# A nanobody series against the toxin RelE

The target was RelE, the toxin of a bacterial toxin–antitoxin pair, or addiction module. The site lay mostly on its strands, where hydrophobic side chains were accompanied by several basic ones, and extended onto loop and helix residues.

Target sequence: MRVIAKKTLRQFWERFPDAEDALKSWHAETEAAAWQTPAEVKAQFHSASIVKDSRVVFNICGNKYRLVVKISYKNGIVLIRFVGTHKEYDAVDVEVV

Starting nanobody: QVQLQESGGGLVQAGGSLRLSCAASGSVSNFEFMGWYRQAPGKEREFVAAIAADGDTDLRDSVKGRFTISRDNAKNTVYLQMNSLKPEDTAVYYCAAATDKDYELKFYWGQGTQVTVSS

Co-folded model of the target and the binder:
Amino acid sequence: MRVIAKKTLRQFWERFPDAEDALKSWHAETEAAAWQTPAEVKAQFHSASIVKDSRVVFNICGNKYRLVVKISYKNGIVLIRFVGTHKEYDAVDVEVV
Amino acid sequence: QVQLQESGGGLVQAGGSLRLSCAASGSVSNFEFMGWYRQAPGKEREFVAAIAADGDTDLRDSVKGRFTISRDNAKNTVYLQMNSLKPEDTAVYYCAAATDKDYELKFYWGQGTQVTVSS
């Protein structure tokens, strides 16, 4: 998959350094992945939540951080929509982010 | 209905530069991202560069430092500035744009423009 864009992840871990290794690992696994369905995403990331066909919520560092993406399975694209603390995520409408 | 029109391709000597443009027209004007893919003969289509709605960019490692992507939101146009071109950059370059329509990430593609880099 092609992840767009890395700057958002880097800006986040510059604020929250304990997220750096987890986000880099997530990015490396996602770049190497060839997901064609939401089920394949959950098979690799068991704690991920499938919100709608195009949106997935990942847990980063257990329950501390949330990463929201949109996925085009046909085109192999993962678009980063949100990364933040659990509290910041609670204020987000995941269906429109 | 979205149409993507590429321009700026052509023949250039190695070390030269080209600037590709892609103008989007139609009923959608706020793309989540716009970008470029390329396909050389006998190879799979590959990612080159993308620019998100917030201006964040991503480039294929082999073109970092040589290619720059930008967009003009008022014109719904994305640009690829290609510098220090190499024969390995020879390909058909396709514009791509994506929007969140009907609860899915929908892609639109241009017809492609040929870039040929001679040694």

Residues are numbered sequentially along each chain, not by an antibody scheme. All structures and changes in binding were computed, not measured.

At the start, the binder's Glu32, Asp58 and Asp100 formed salt bridges with the target: the first with Arg81, the second with Arg2, and the third with Arg55 and Lys70. Binder Phe33 and Phe107 both lay against target Ile77. Each round made one or two swaps in the running best, initially this design.

Round 1. Given F33M, binding to the target was predicted to rise. The CDR1 phenylalanine had rested on target Ile4 and Ile77, which methionine only grazed, while the binder's framework Phe47 gained contact with Ile4. A slimmer, flexible side chain may have let neighbouring residues settle better on this hydrophobic patch. The variant became the running best.

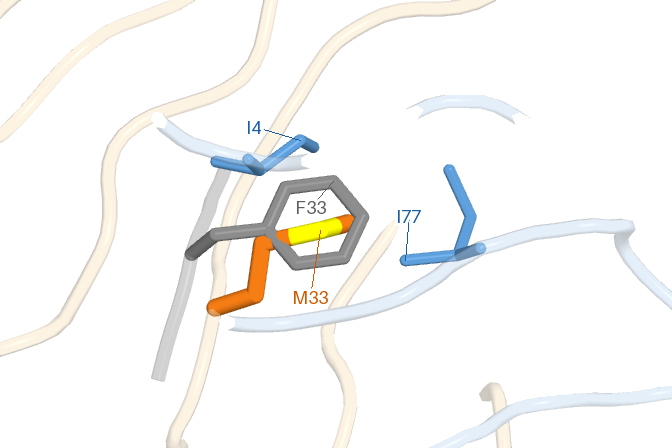
F33M beside target Ile4 and Ile77, with the old side chain gray, the new one orange and target residues blue. The close-ups each come from a single predicted structure, whose polar contacts are dashed; some don't hold up in repeat predictions, and the text doesn't count them.

Round 2. With D58M/D100Q, predicted affinity worsened. In CDR2, Met58 still touched target Arg2 and Ile4 but lost the salt bridge to Arg2. In CDR3, Gln100 exchanged bridges to target Arg55 and Lys70 for contact with Asp53 and a hydrogen bond to Ser54. Removing two acids from a basic surface was a plausible cause, though their shares could not be separated. Neither swap was kept.

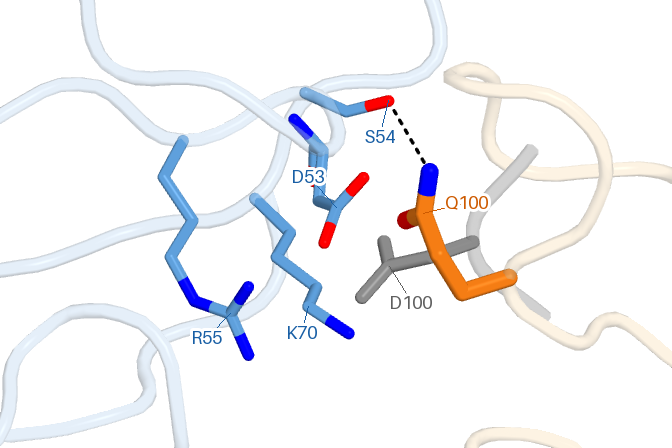
D100Q among target Asp53, Ser54, Arg55 and Lys70.

Round 3. Here L59Y kept modelled binding steady. The CDR2 leucine had scarcely reached target Arg2, and tyrosine made a backbone hydrogen bond with it. Binder Asp54 gained a hydrogen bond to target Thr8, while binder Phe47 left target Ile4. Gains and losses may have cancelled, and Leu59 stayed.

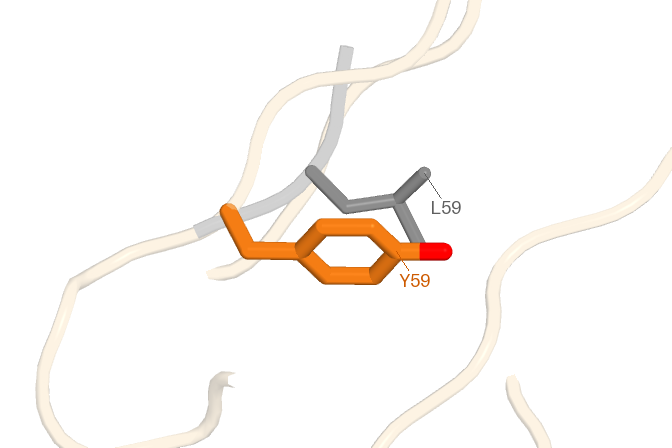
L59Y, with no target residue near enough to be drawn.

Round 4. Y103L gave a binder predicted to be on par with the running best. Like tyrosine, leucine at this CDR3 position lay against target Lys52, and it added a backbone hydrogen bond to Ser54. The aromatic ring seemed dispensable, but the swap was not adopted.

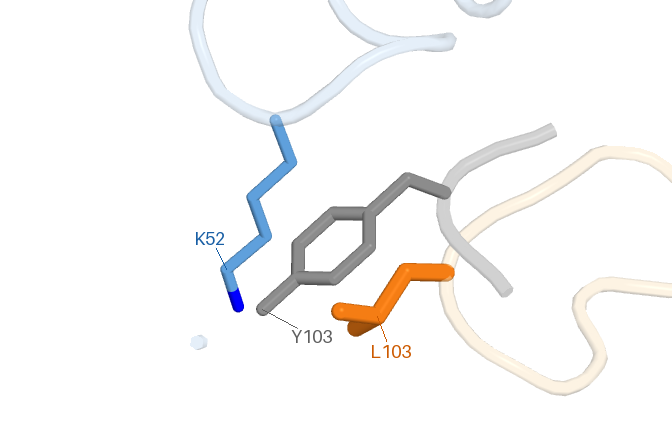
Y103L beside target Lys52, with the old binder laid onto the new pose.

Round 5. D100E was computed to be favorable. The CDR3 glutamate kept both salt bridges, to target Arg55 and Lys70, without pressing against Lys70 as aspartate had. Its extra methylene may have let the charges meet at a more comfortable distance. Glu100 was carried forward.

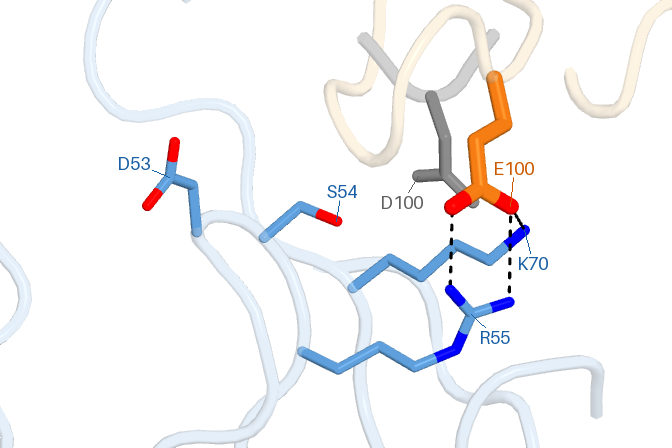
D100E among target Asp53, Ser54, Arg55 and Lys70.

Round 6. Given D56W, predicted binding dropped steeply. Asp56 in CDR2 had fitted against target Ala5 and Lys7 and hydrogen-bonded to the Lys7 backbone. The variant could not be placed reliably on the target, so its contacts were unknown. An indole may simply have been too large so near the target's main chain, and the swap was discarded.

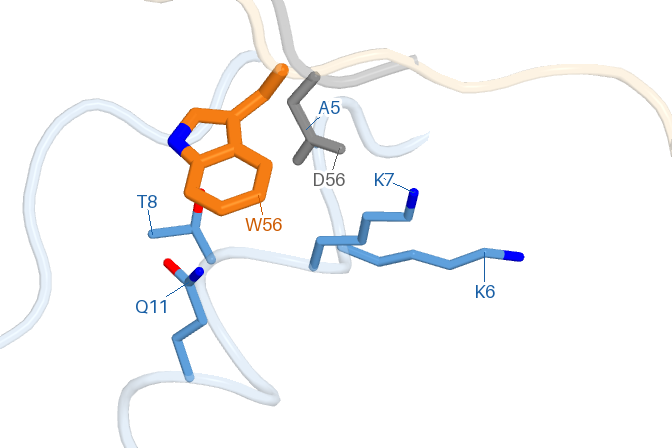
D56W near target Ala5, Lys6, Lys7, Thr8 and Gln11.

Round 7. After E100D/L105I, both in CDR3, computed affinity worsened. Asp100 bridged target Lys70 and Arg81 instead of Arg55 and Lys70, while Ile105 added target Lys70 and Ile71 to leucine's contacts with Ser72 and Leu79. Among other shifts, binder Glu32 lost its bridge to target Lys70, and binder Asp58 paired with target Lys6 but approached the like-charged Glu31. Reversing the previous gain probably contributed, leaving isoleucine's effect uncertain. The running best stood.

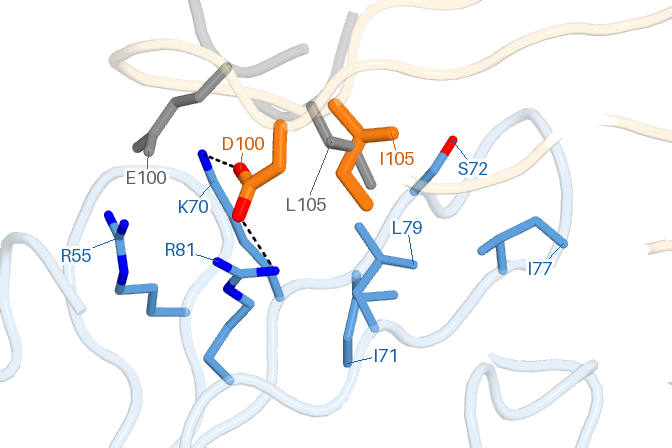
E100D/L105I with target Arg55, Lys70, Ile71, Ser72, Leu79 and Arg81.

Round 8. Here M33L/T57G raised predicted binding. In CDR1, Met33 had by now been resting on target Leu79, whereas Leu33 lay on Ile4. In CDR2, Thr57 had made no lasting contact, and Gly57 lightly brushed target Ile4 and Ala5; binder Asp58 lost its contact with Ile4. Better hydrophobic fit, a more pliant loop, or both could have accounted for the gain. Both swaps entered the running best.

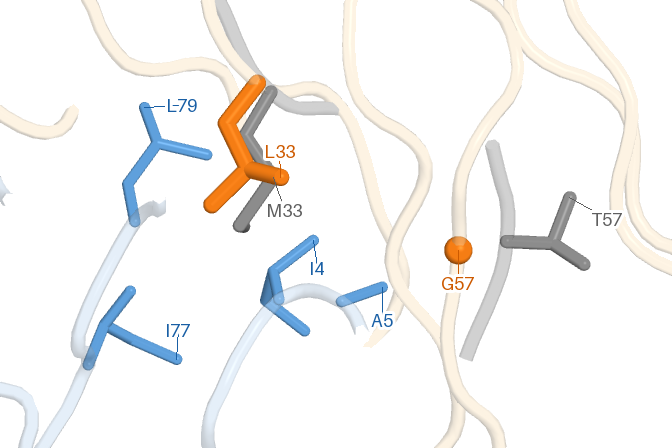
M33L/T57G with target Ile4, Ala5, Ile77 and Leu79.

Round 9. A52M left the binder about level with the running best in predicted affinity. The CDR2 alanine had only skimmed target Ile4 and Leu79, and methionine reached Ile4 fully. Binder Leu33 and Leu105 gained contact with target Leu79, but binder Lys64 drew near target Lys6, a repulsion that may have offset the added packing. Ala52 was retained.

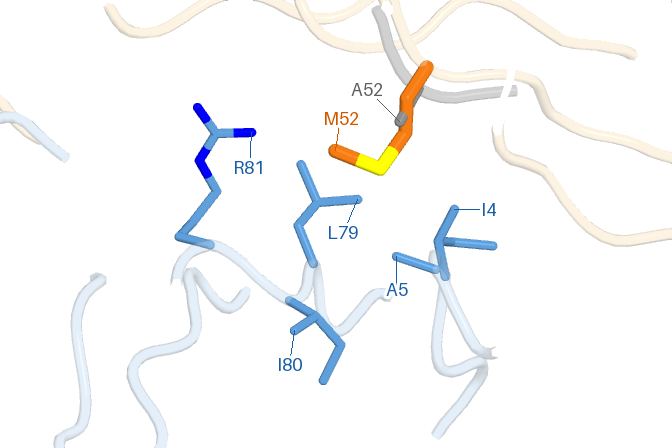
A52M near target Ile4, Ala5, Leu79, Ile80 and Arg81.

Round 10. D54G had no clear effect on computed binding. The CDR2 aspartate had been marginally in touch with target Thr8, and glycine had no regular partner. Binder Asp56 also lost its contact with target Ala5 and its hydrogen bond to the Thr8 backbone, apparently at little cost. The swap was set aside.

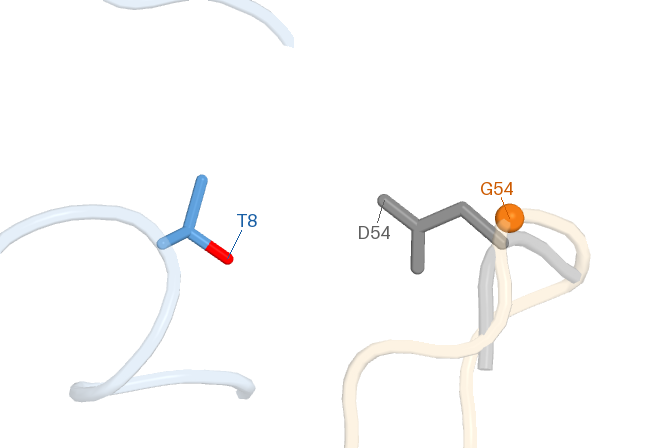
D54G beside target Thr8.

Round 11. Given L33E/F107Y, binding was predicted to fall sharply. Leu33 had covered target Ile4, and Phe107 in CDR3 had met target Ser72, Asn75 and Ile77. No dependable model of the new complex emerged. Burying a carboxylate against isoleucine would be costly, but the added tyrosine hydroxyl could also have interfered. Both swaps were dropped.

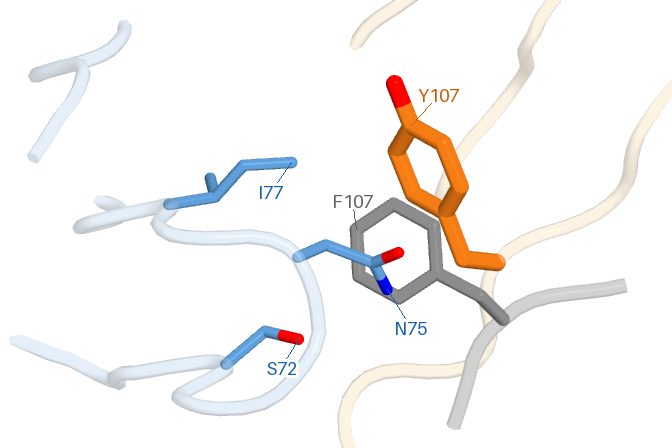
F107Y with target Ser72, Asn75 and Ile77.

Round 12. With D56G, predicted affinity was maintained. Aspartate had contacted target Ala5 and Lys7 and hydrogen-bonded to Lys7 and Thr8, whereas glycine merely grazed Ile4 and Ala5. Those bonds perhaps only repaid the cost of stripping water from the acid. The result suggested that tryptophan had suffered from its bulk more than from lost bonds. The running best was unchanged.

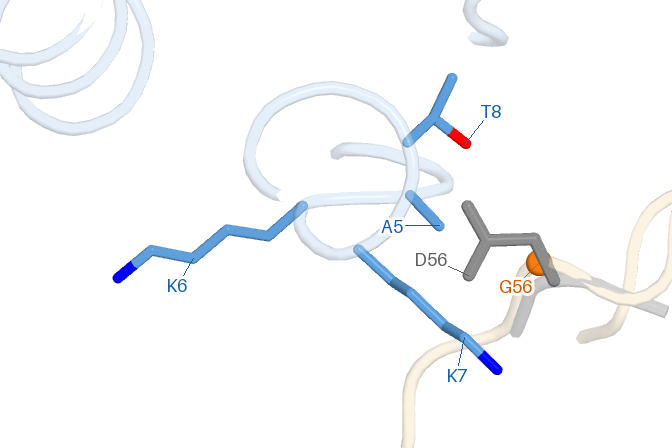
D56G near target Ala5, Lys6, Lys7 and Thr8.

Round 13. Here E100Q held computed binding steady. The salt bridges to target Arg55 and Lys70 gave way to a hydrogen bond with Lys70 and contact with Asp53. Since glutamine matched glutamate, which had outdone the shorter aspartate, reach appeared to matter more than charge. This also pointed tentatively to D58M as the liability in round 2. Glu100 stayed.

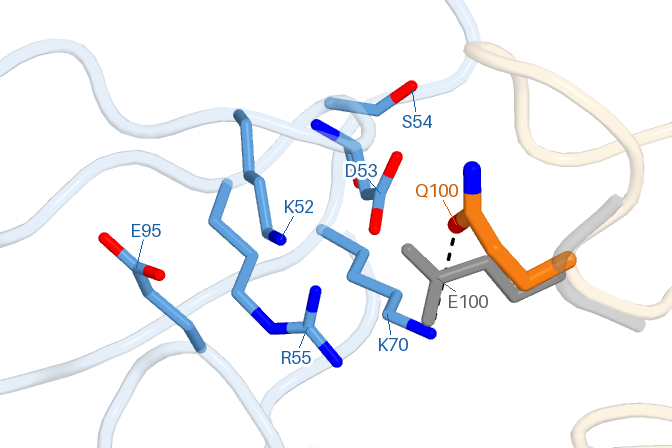
E100Q with target Lys52, Asp53, Ser54, Arg55 and Lys70.

Round 14. G57W/Y103Q produced a binder expected to match the running best. Trp57 made only glancing contact with target Ala5, so its bulk presumably lay outside the interface. Gln103 lost tyrosine's packing against target Lys52 but preserved the backbone hydrogen bond to Ser54. Neither position looked demanding, and neither swap was taken up.

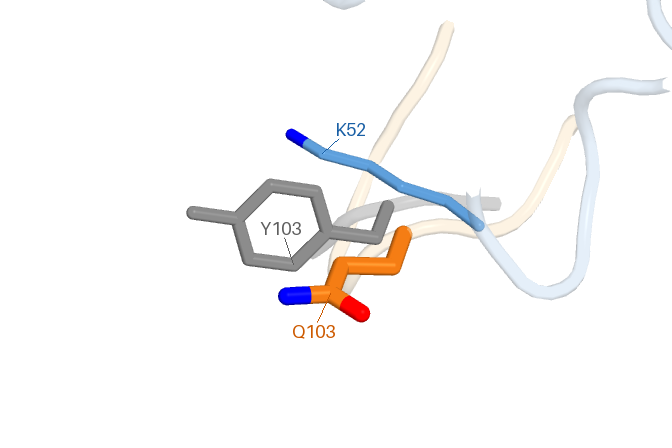
Y103Q beside target Lys52.

Round 15. E32D/F107L was predicted to be unfavorable. In CDR1, the shorter Asp32 kept the bridge to target Lys70 and touched Leu79, but lost the bridge to Arg81. Leu107 held target Asn75 and Ile77 but no longer reached Ser72. New contacts from binder Leu33 and Glu100 evidently did not compensate. Either smaller side chain could have been responsible, and the pair was rejected.

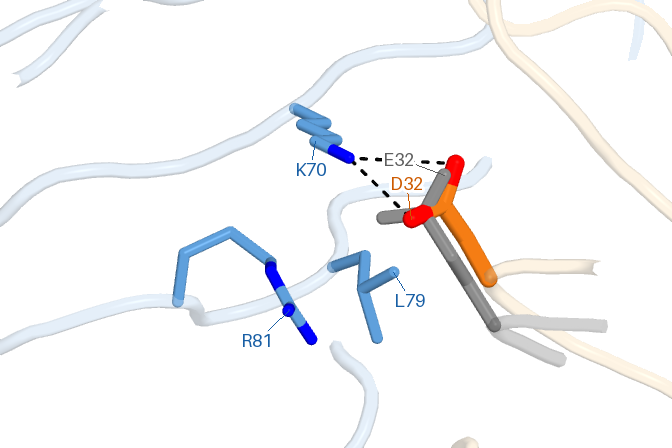
E32D with target Lys70, Leu79 and Arg81.

Round 16. Given L105T, modelled binding dropped by a wide margin. The CDR3 leucine had lain against target Ser72, while threonine hydrogen-bonded to Lys70 instead. Binder Glu32 stopped packing against that lysine, and binder Leu33 picked up target Leu79. A small polar residue seemed a poor substitute for leucine's nonpolar bulk, although these modest shifts hardly explained the size of the loss. Leu105 remained.

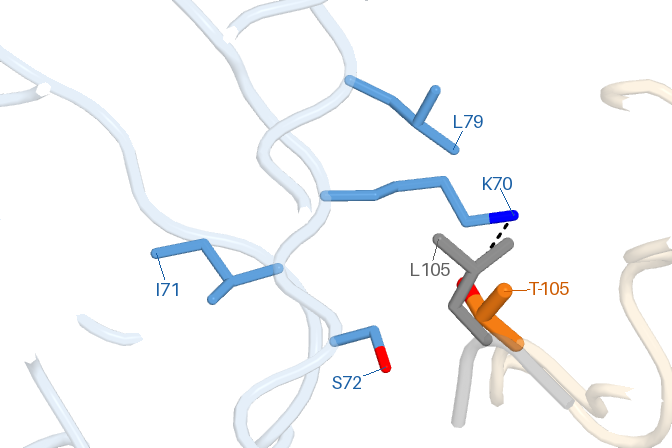
L105T among target Lys70, Ile71, Ser72 and Leu79.

Round 17. After L33E/D56V, predicted affinity worsened greatly. The swaps removed the leucine on target Ile4 and the aspartate bonded to target Lys7 and Thr8, and the variant's placement was too uncertain to interpret. Glu33 had now appeared in two severe losses, making it the natural suspect, though branched valine might also have crowded the target. Neither was kept.

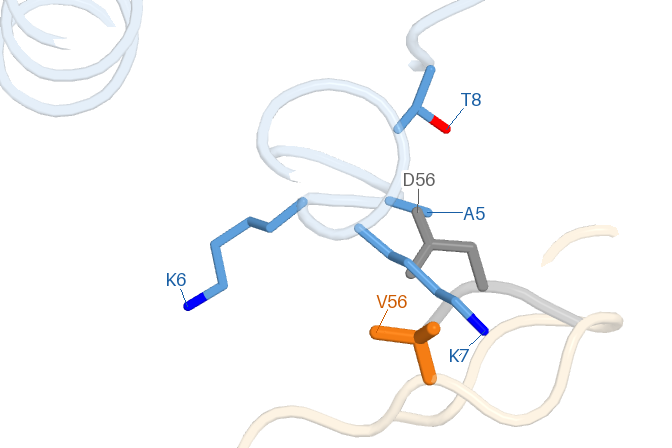
D56V near target Ala5, Lys6, Lys7 and Thr8.

Round 18. Here D56G/E104R raised computed binding. Gly56 again gave up aspartate's hydrogen bonds. In CDR3, Glu104 had hardly met target Ser54, whereas Arg104 formed a salt bridge with target Asp53. Because D56G alone had been neutral in the same background, the gain most likely came from the charge reversal, which answered an acidic spot on a largely basic site. Both swaps were carried forward.

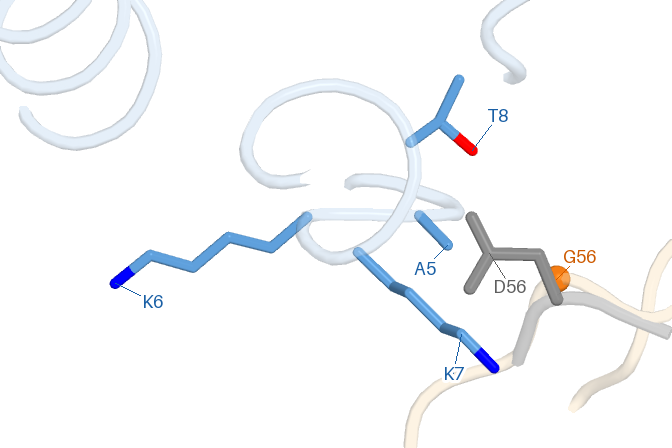
D56G alongside target Ala5, Lys6, Lys7 and Thr8.

Round 19. A52L/G57T gave a binder predicted to be poorer than the running best. Leu52 settled on target Ile4, which alanine had only brushed, and Thr57 kept just a faint contact with target Ala5. Binder Phe47 and Asp58 also moved onto Ile4, while binder Leu33 lost it. Displacement of Leu33 or a stiffer CDR2 might have been the cause, and the pair was discarded.

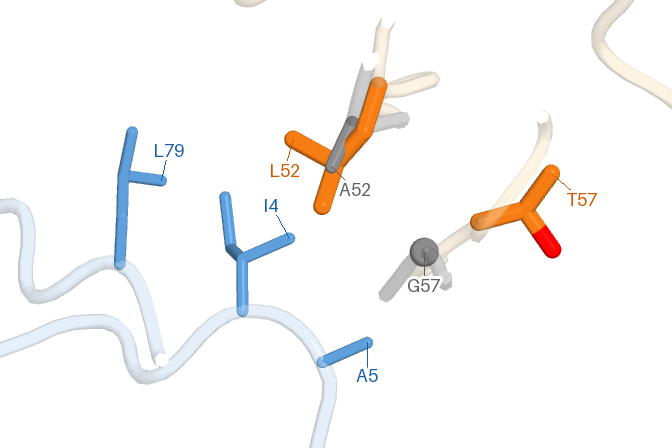
A52L/G57T with target Ile4, Ala5 and Leu79.

The best design overall was that of round 18. It differed from the start by F33L/D56G/T57G/D100E/E104R and was predicted to bind far better, with a confidently modelled interface.

Final nanobody: QVQLQESGGGLVQAGGSLRLSCAASGSVSNFELMGWYRQAPGKEREFVAAIAADGGGDLRDSVKGRFTISRDNAKNTVYLQMNSLKPEDTAVYYCAAATEKDYRLKFYWGQGTQVTVSS

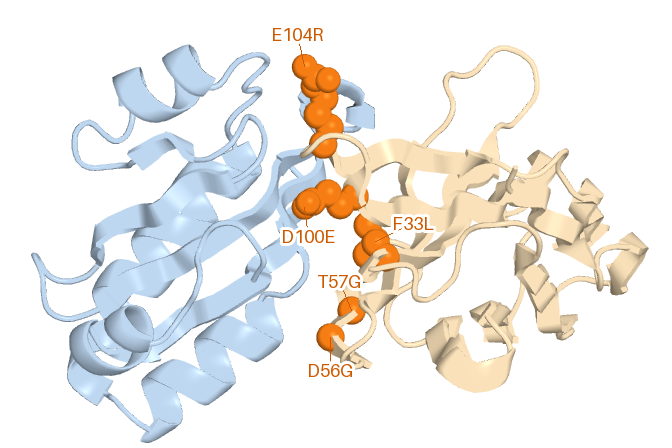
The final complex, with the target pale blue, the binder pale orange and the side chains that differ from the start as orange spheres.

The predictions favored a binder that combined nonpolar packing with complementary charges. The packing came from binder Leu33 on target Ile4, Leu105 on target Ser72, Phe107 on target Asn75 and Ile77, and Phe47 on target Arg2, with an aliphatic side chain preferred at position 33. The charges paired binder Glu32 with target Lys70 and Arg81, Asp58 with target Arg2, and Arg104 with target Asp53. Binder position 100, facing target Arg55 and Lys70, did best with the length of glutamate or glutamine. Binder positions 54, 59 and 103 tolerated the swaps tried, and position 56 accepted aspartate or glycine.

The clearest things to avoid, by these predictions, were great bulk at binder position 56 and a small polar residue at 105. Paired swaps also argued, less certainly, against an acid at 33, loss of the acid at 58, shrinking 32 and 107 together, and combining leucine at 52 with threonine at 57.